# Editing a minibinder against a HotDog ACOT-type domain

The starting design was a 79-residue minibinder that laid its fourth strand alongside a strand of the target, a HotDog ACOT-type domain-containing protein.

Target sequence: MTDLPRHQLTMTVLMTPDMANFSGNVHGGALLKLMDEAAYACASRFAGAYCVTLSVDQVTFKQPVHVGELVTFLASVNYTGRTSMEIGISVIAEDIRAQTVRHTNSCYFTMVALGDDKRPVDIPAHAPSGEIETRRWQEADQRRAQRLAAAKR

Starting design: DDDDDEGRIVDYFYRGDYLFVLYEFPDGSFLLGVYDASADLSDDDTEMVFSISFVYDDDNDPEEALKSLLDFAKSLLNL

Predicted structure:
Amino acid sequence: MTDLPRHQLTMTVLMTPDMANFSGNVHGGALLKLMDEAAYACASRFAGAYCVTLSVDQVTFKQPVHVGELVTFLASVNYTGRTSMEIGISVIAEDIRAQTVRHTNSCYFTMVALGDDKRPVDIPAHAPSGEIETRRWQEADQRRAQRLAAAKR
Amino acid sequence: DDDDDEGRIVDYFYRGDYLFVLYEFPDGSFLLGVYDASADLSDDDTEMVFSISFVYDDDNDPEEALKSLLDFAKSLLNL
């Protein structure tokens, strides 16, 4: 059982050589796959349903992540619609030997809950509580609006 | 009206049942949009089945970054 609220999930993974290029820098694709796994786990547990990724927003890799670092994916439901939600993923890298921790990036996954017939199903509403969750909701709604506007061009 | 400066197609290709389109926006950001291969992009109601928005960071090799995003998209679509 986790100590986190239903709308949050934490996943910690040690970076291994099979995830990295020859310089020991972890491939951006490996990190993105792990972020998607965290987003799926967070979304599917919140919704009580199988979820699929509809979009990923703000992919950037500002700092390299290296083999041997401990990487934590902090996932949270930021926004809910009727059958969809946005999962925010914050990526925290720990250099175990230096005992330092840094935020490397954040990405936002739009997830849709599906029923057994592969059609969207209703999900519980996330009611933001307090200033931080309210800001996250508002920012997620803005990202959704901007994505919809871009698609109509 | 297509003379909006918000974005333009800079590359596209087909893979499997999908059409991949790369858009570049004036603010330096990009969108990788994926459509059903039969999609008519001139139809205003045509929707992406999947998308990734991103920027190239100064520390990224643009070719490697795009390859990572394409590999991720292909994995989600079982290609």

Target residues are labelled as such; all others are the binder's. Ser51, Ser53 and Val55 made backbone hydrogen bonds along target Leu54 to Val59, while Phe50, Ile52 and Phe54 added nonpolar contacts. From the binder's helix, Phe72 reached target Leu32, Lys33, Asp36 and Val56, and Leu76 met target Thr53. All structures and binding effects came from computation, and none were measured. Each candidate was compared with the parent sequence, the best design up to that point.

## Asn60→Ala

Asn60, in the loop after the pairing strand, rested against target Phe61. With alanine there, the candidate came out ahead in the prediction and became the parent sequence. Ala60 kept the contact, Phe54 and Tyr56 joined it, and Val55 gained backbone pairing with target Phe61, although Phe72 lost target Val56. A small nonpolar side chain probably let this region settle around the aromatic ring.

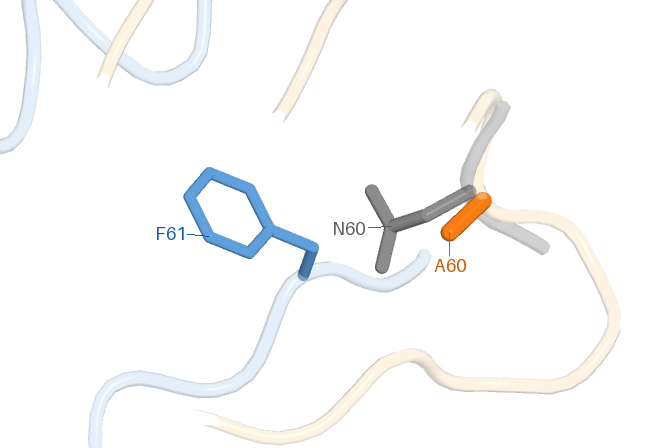
Asn60→Ala beside target Phe61, with the old side chain gray, the new one orange and the target blue. The close-ups each come from a single predicted structure, whose polar contacts are dashed; the text counts only contacts that most of the models share.

## Val55→Ile, Glu64→Arg, Phe72→Leu

Val55 paired with the target strand and touched target Thr60, Glu64 grazed target His27, and Phe72 lay against the target helix. The candidate underperformed badly in silico, and no reliable binding arrangement emerged. Losing the aromatic ring is a plausible cause, but the edits were not separated.

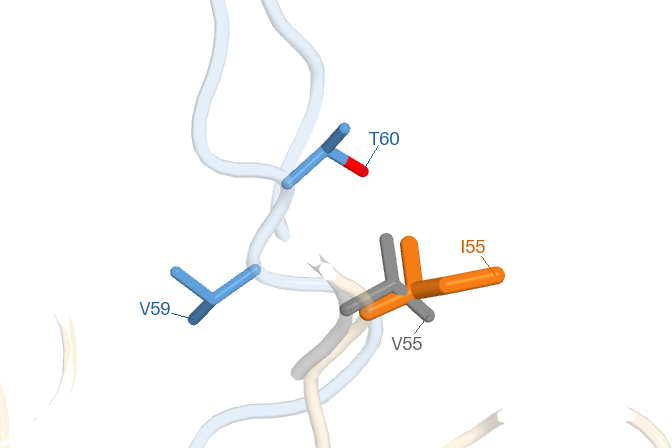
Val55→Ile with target Val59 and Thr60.

## Val34→Ala, Tyr56→Phe, Ser68→Asp

Val34 had no consistent target contact, Tyr56 touched target Phe61, and Ser68 sat against target Gly28 while hydrogen-bonding to the backbone of target Gly29. The prediction was essentially unchanged, and the edits were dropped. Phe56 kept its contact, suggesting the hydroxyl was dispensable, and Asp68 bonded to target Gly28 instead. New contacts near the target's C-terminus brought no net gain.

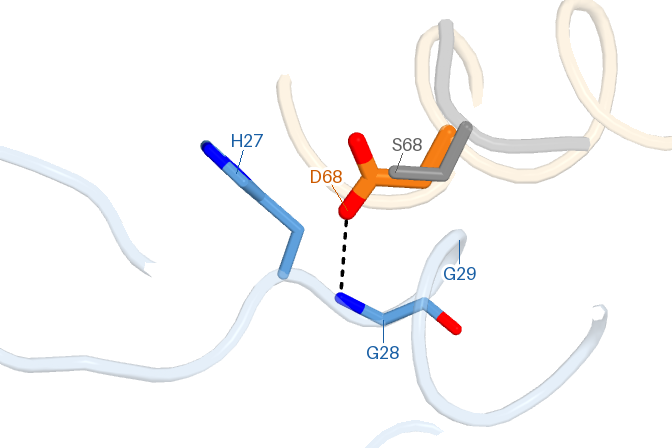
Ser68→Asp with target His27, Gly28 and Gly29.

## Val49→Gly

Val49, on the pairing strand, only brushed target Leu54. The glycine variant was expected to be a weaker binder and was set aside. The faint contact persisted, and the Leu41 backbone gained a hydrogen bond to target Arg153, so contacts do not explain the loss. Flexible glycine may have destabilized the strand.

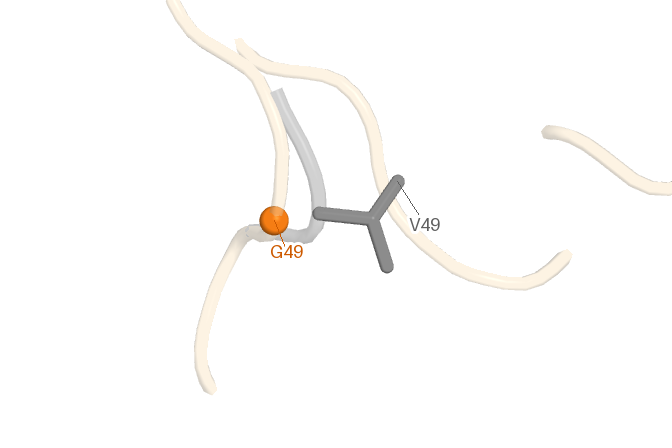
Val49→Gly, with no target residue near enough to draw.

## Phe72→Trp

Phe72 lay against target Leu32, Lys33 and Asp36. Enlarging it was computed to be unfavorable, so phenylalanine stayed. Tryptophan additionally reached target Val56 and Phe109, but Ser68 lost its hydrogen bond to target Gly29. The bulkier ring may have nudged the binder's helix out of place.

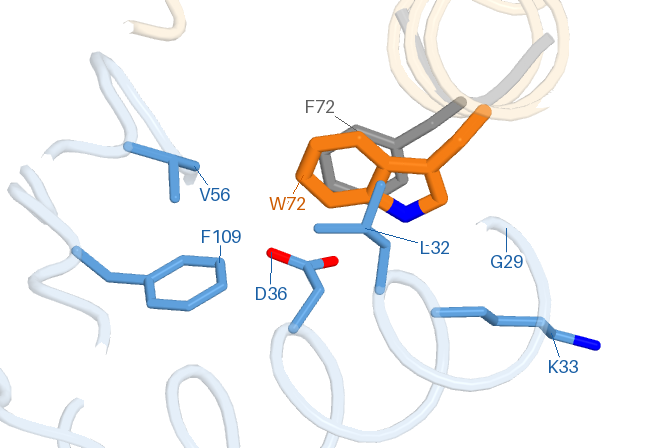
Phe72→Trp among target Gly29, Leu32, Lys33, Asp36, Val56 and Phe109.

## Phe50→His, Ala60→Ile, Phe72→His

Phe50 covered target Thr53 through Val56, Ala60 touched target Phe61, and Phe72 met the target helix. This candidate fell far behind in the prediction and could not be placed with confidence. Polar histidines may have replaced the two hydrophobic rings poorly, or isoleucine may have crowded the loop.

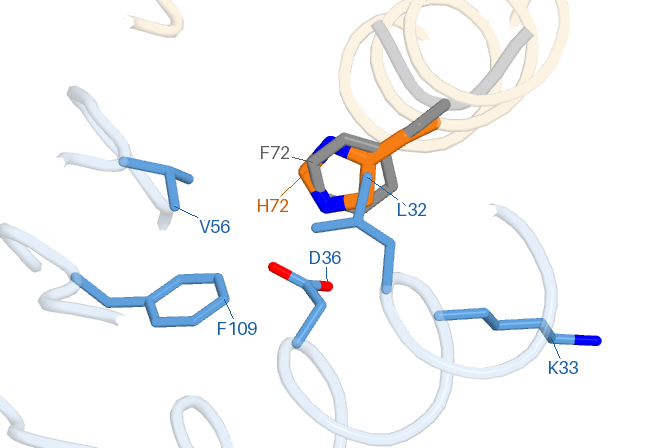
Phe72→His among target Leu32, Lys33, Asp36, Val56 and Phe109.

## Glu6→Tyr

Glu6, in the N-terminal loop, made only glancing contact with target Arg153. The edit was computed to be neutral and was not kept. Tyrosine lay more fully against the arginine, but this contact at the target's very end apparently added little.

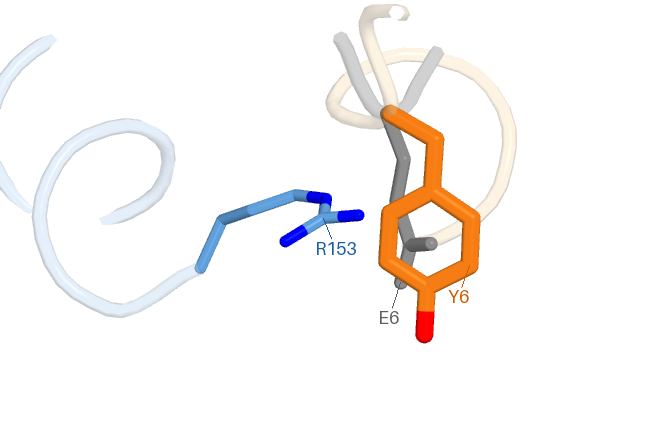
Glu6→Tyr beside target Arg153.

## Ile52→Lys, Val55→Asp, Ala65→Tyr

Ile52 touched target Val56 and Val59, Val55 paired with the target strand, and Ala65 met target Phe61. The modelled interface deteriorated sharply, leaving no dependable pose. Any of the edits could have contributed: lysine put a charge among valines, aspartate suits strands poorly, and tyrosine needs much more room than alanine.

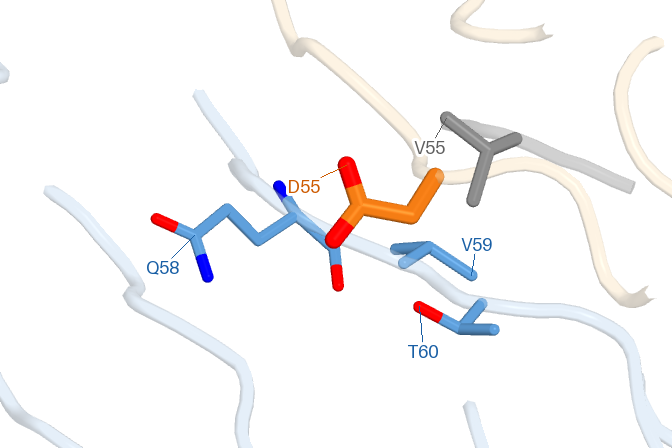
Val55→Asp, laid onto the parent's pose, with target Gln58, Val59 and Thr60.

## Ser51→Thr, Phe54→Met, Val55→Ile

Ser51 paired with target Leu54 and Val56. Phe54 and Val55 engaged target Val59 and Phe61, through side chain and backbone respectively. The result was expected to be a much weaker binder, and its placement was uncertain. Methionine may have lacked the flat surface that Phe54 supplied. Val55→Ile had now appeared in two large losses, though never alone.

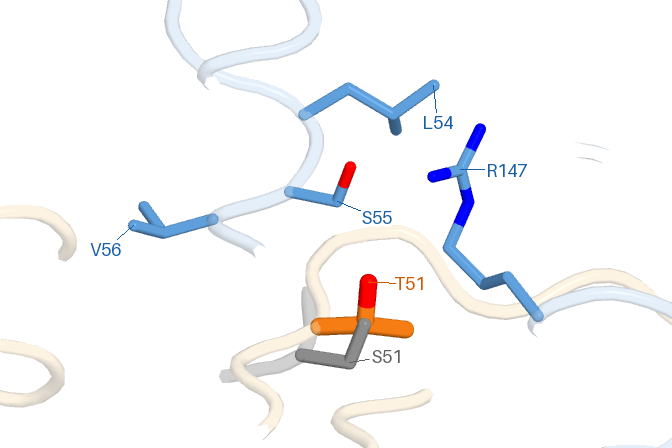
Ser51→Thr with target Leu54, Ser55, Val56 and Arg147.

## Asp5→Leu, Ala65→Ser, Leu69→Ile

Asp5 made no lasting target contact, while Ala65 and Leu69 both touched target Phe61. The candidate drew level in silico, so the parent sequence stood. Both replacements in the helix still met target Phe61, and Ser68 joined them as Tyr56 withdrew. This patch seemed to tolerate substitutions of similar size.

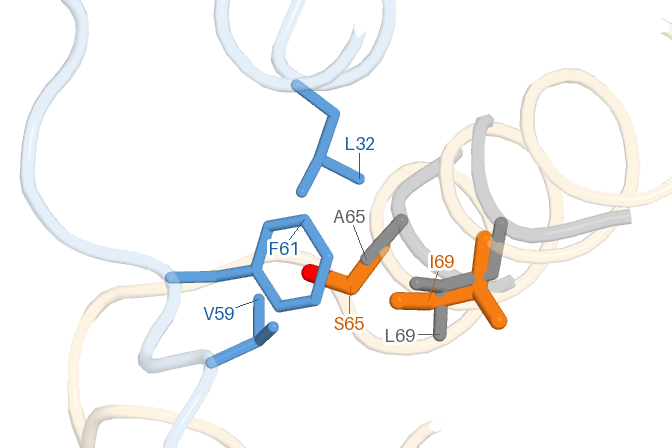
Leu69→Ile and Ala65→Ser with target Leu32, Val59 and Phe61.

## Phe50→Leu, Phe54→Ser, Leu76→Thr

Phe50 spanned target Thr53 to Val56, Phe54 touched target Val59 and Phe61, and Leu76 met target Thr53. Shrinking all three was computed to be strongly unfavorable. Leu50 reached only target Thr53 and Leu54, Ser54 lost target Phe61, and Thr76 scarcely made contact. Ile52 and Val55 lost contacts too. A new hydrogen bond from Ser54 to target Val59 apparently could not replace the missing hydrophobic surface.

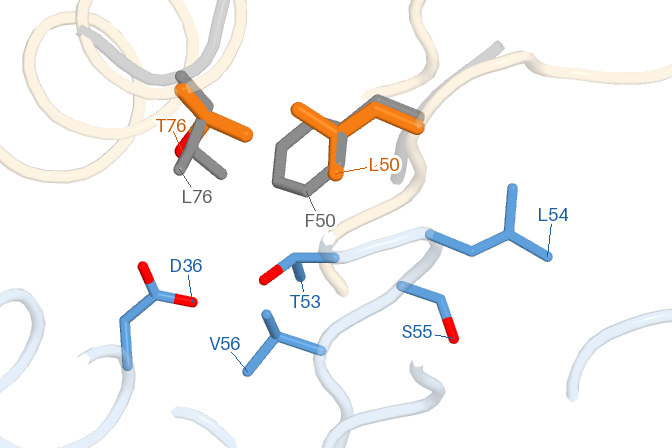
Phe50→Leu and Leu76→Thr with target Asp36 and Thr53 through Val56.

## Ser53→Pro

Ser53 made backbone hydrogen bonds with target Val56, Gln58 and Val59, and also bonded to target Asp57. This single edit put the candidate far behind in the prediction, with no credible docked arrangement. Proline has no backbone NH and restricts the chain's shape, so it probably broke the strand pairing at its center.

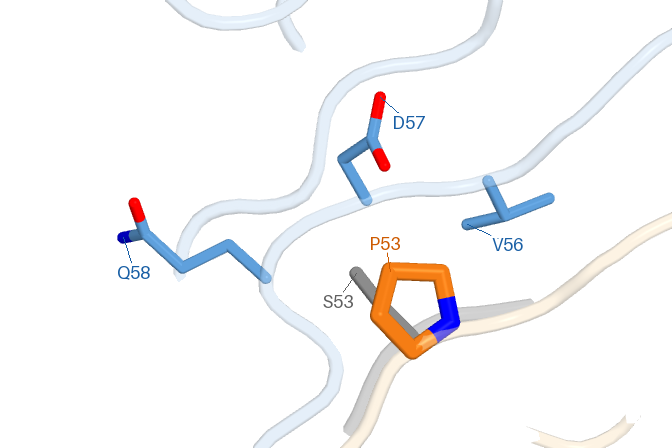
Ser53→Pro with target Val56, Asp57 and Gln58.

## Asp5→Leu, Glu6→His, Leu69→Val

Asp5 had no regular partner, Glu6 skimmed target Arg153, and Leu69 touched target Phe61. The candidate outperformed the parent sequence in silico, and all three edits were carried forward. His6 lay against target Arg153, Val69 and Ser68 met target Phe61, and Ile52 reached target Leu32, while Ser53 lost its bond to target Asp57. The smaller valine may have allowed closer seating, although no edit can be credited alone.

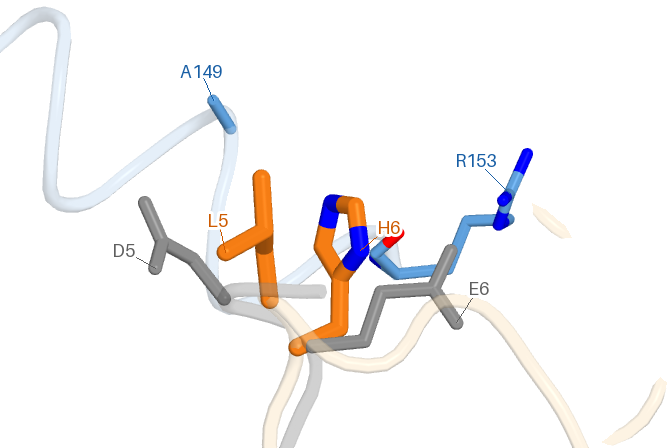
Glu6→His and Asp5→Leu with target Ala149 and Arg153.

## Ser53→Asp, Val55→Leu, Ala60→Gly

Ser53 and Val55 paired with the target strand, and Ala60 now touched target Phe61 and Lys62. The modelled interface deteriorated, and the edits were discarded. Backbone pairing survived, but Asp53 sat near the likewise negative target Asp57, and Gly60 hardly reached target Phe61. Both repulsion and the missing methyl group could have contributed.

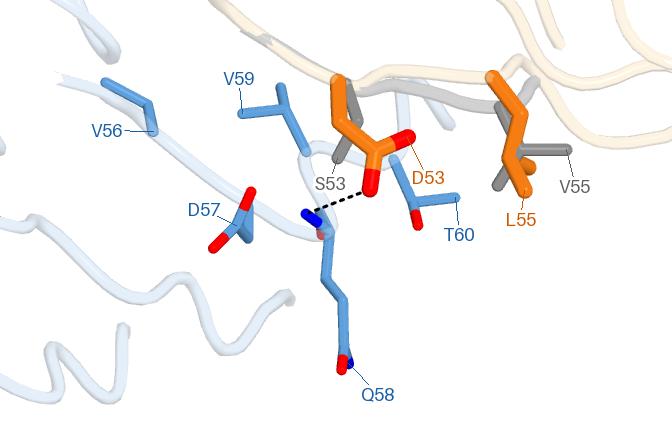
Ser53→Asp and Val55→Leu along target Val56 through Thr60.

## His6→Glu, Val55→Glu, Leu76→Ile

His6 touched target Arg153, Val55 met target Thr60, and Leu76 met target Thr53. The prediction hardly moved, and the parent sequence was retained. Glu55 kept the backbone pairing and hydrogen-bonded to target Thr60, whereas Glu6 and Ile76 made only faint contacts. Either gains and losses cancelled, or each mattered little.

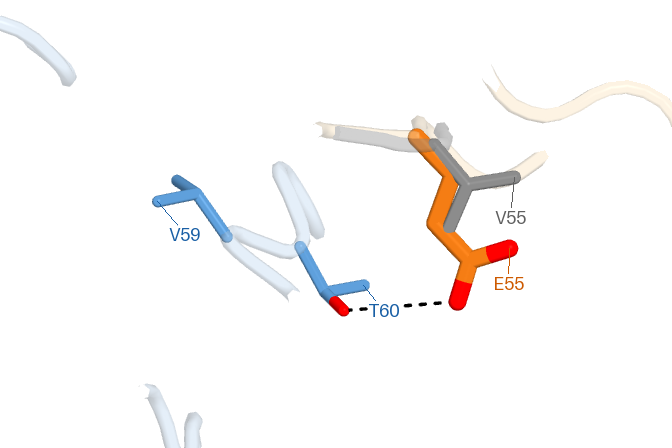
Val55→Glu with target Val59 and Thr60.

## Phe54→Tyr, Val55→Gln, Phe72→Gln

Phe54 and Val55 engaged target Val59 through Phe61, and Phe72 rested on the target helix. In silico, the candidate underperformed by a wide margin and had no trustworthy pose. Polar groups at positions 54 and 72 probably suited their largely nonpolar surroundings poorly.

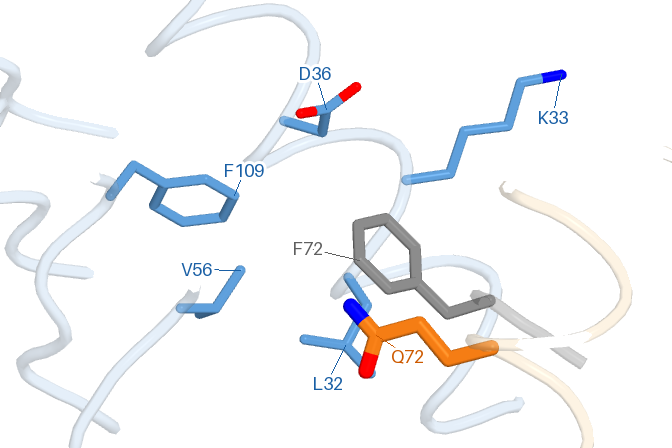
Phe72→Gln, laid onto the parent's pose, with target Leu32, Lys33, Asp36, Val56 and Phe109.

## Val55→Ser, Tyr56→Val, Asp59→Ser

The three old side chains touched target Thr60, Phe61 and Gln63, respectively. The modelled interface improved, and the edits were kept. Ser59 gained a hydrogen bond to the backbone of target Gln63. Ser55 preserved the strand pairing but gave up target Thr60, and Val56 only brushed target Phe61. The new bond may have secured the loop beyond the strand, though its effect was not isolated.

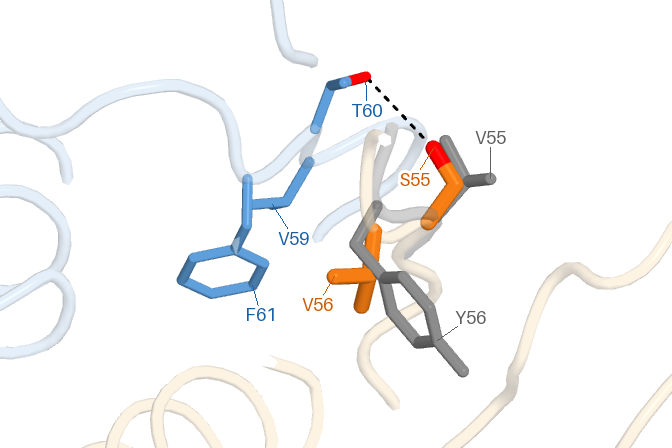
Val55→Ser and Tyr56→Val with target Val59, Thr60 and Phe61.

## The final design

That candidate was the best overall and came out far ahead of the start in the prediction, with a confidently modelled interface. It carried Asp5→Leu, Glu6→His, Val55→Ser, Tyr56→Val, Asp59→Ser, Asn60→Ala and Leu69→Val.

Final design: DDDDLHGRIVDYFYRGDYLFVLYEFPDGSFLLGVYDASADLSDDDTEMVFSISFSVDDSADPEEALKSVLDFAKSLLNL

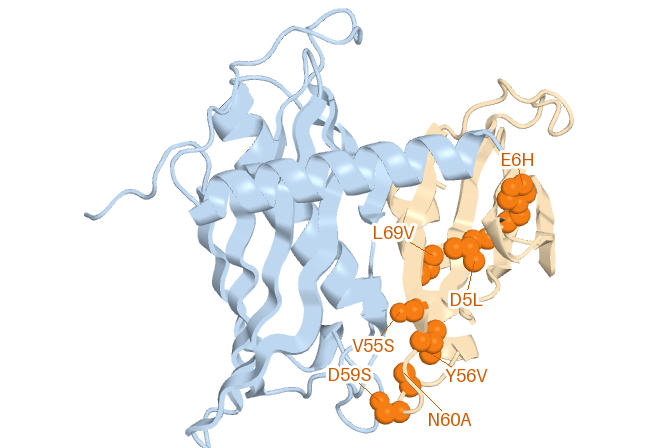
The final complex, with the target pale blue, the binder pale orange and side chains that differ from the start as orange spheres.

## What this target wants from a binder

The predictions favor an unbroken strand whose positions 51, 53 and 55 pair with the backbone of target Leu54 to Phe61. Serine served at all three, and position 55 also accommodated valine or glutamate. Hydrophobic Phe50, Ile52 and Phe54 covered the target strand, supported by Leu76, while Phe72 met the target helix. Every candidate that replaced one of those phenylalanines fell behind, although only Phe72→Trp was tested alone.

Around target Phe61, the predictions favor compact side chains such as Ala60, Ala65 and Val69, with the clearest evidence for Ala60. A small hydrogen-bonding residue at position 59 may also help.

They argue against proline at 53 and glycine at 49 and, less directly, against charge at 52, an acid near target Asp57, or polar replacements for the aromatic rings. Extra contacts with the target's C-terminus showed no clear predicted benefit on their own.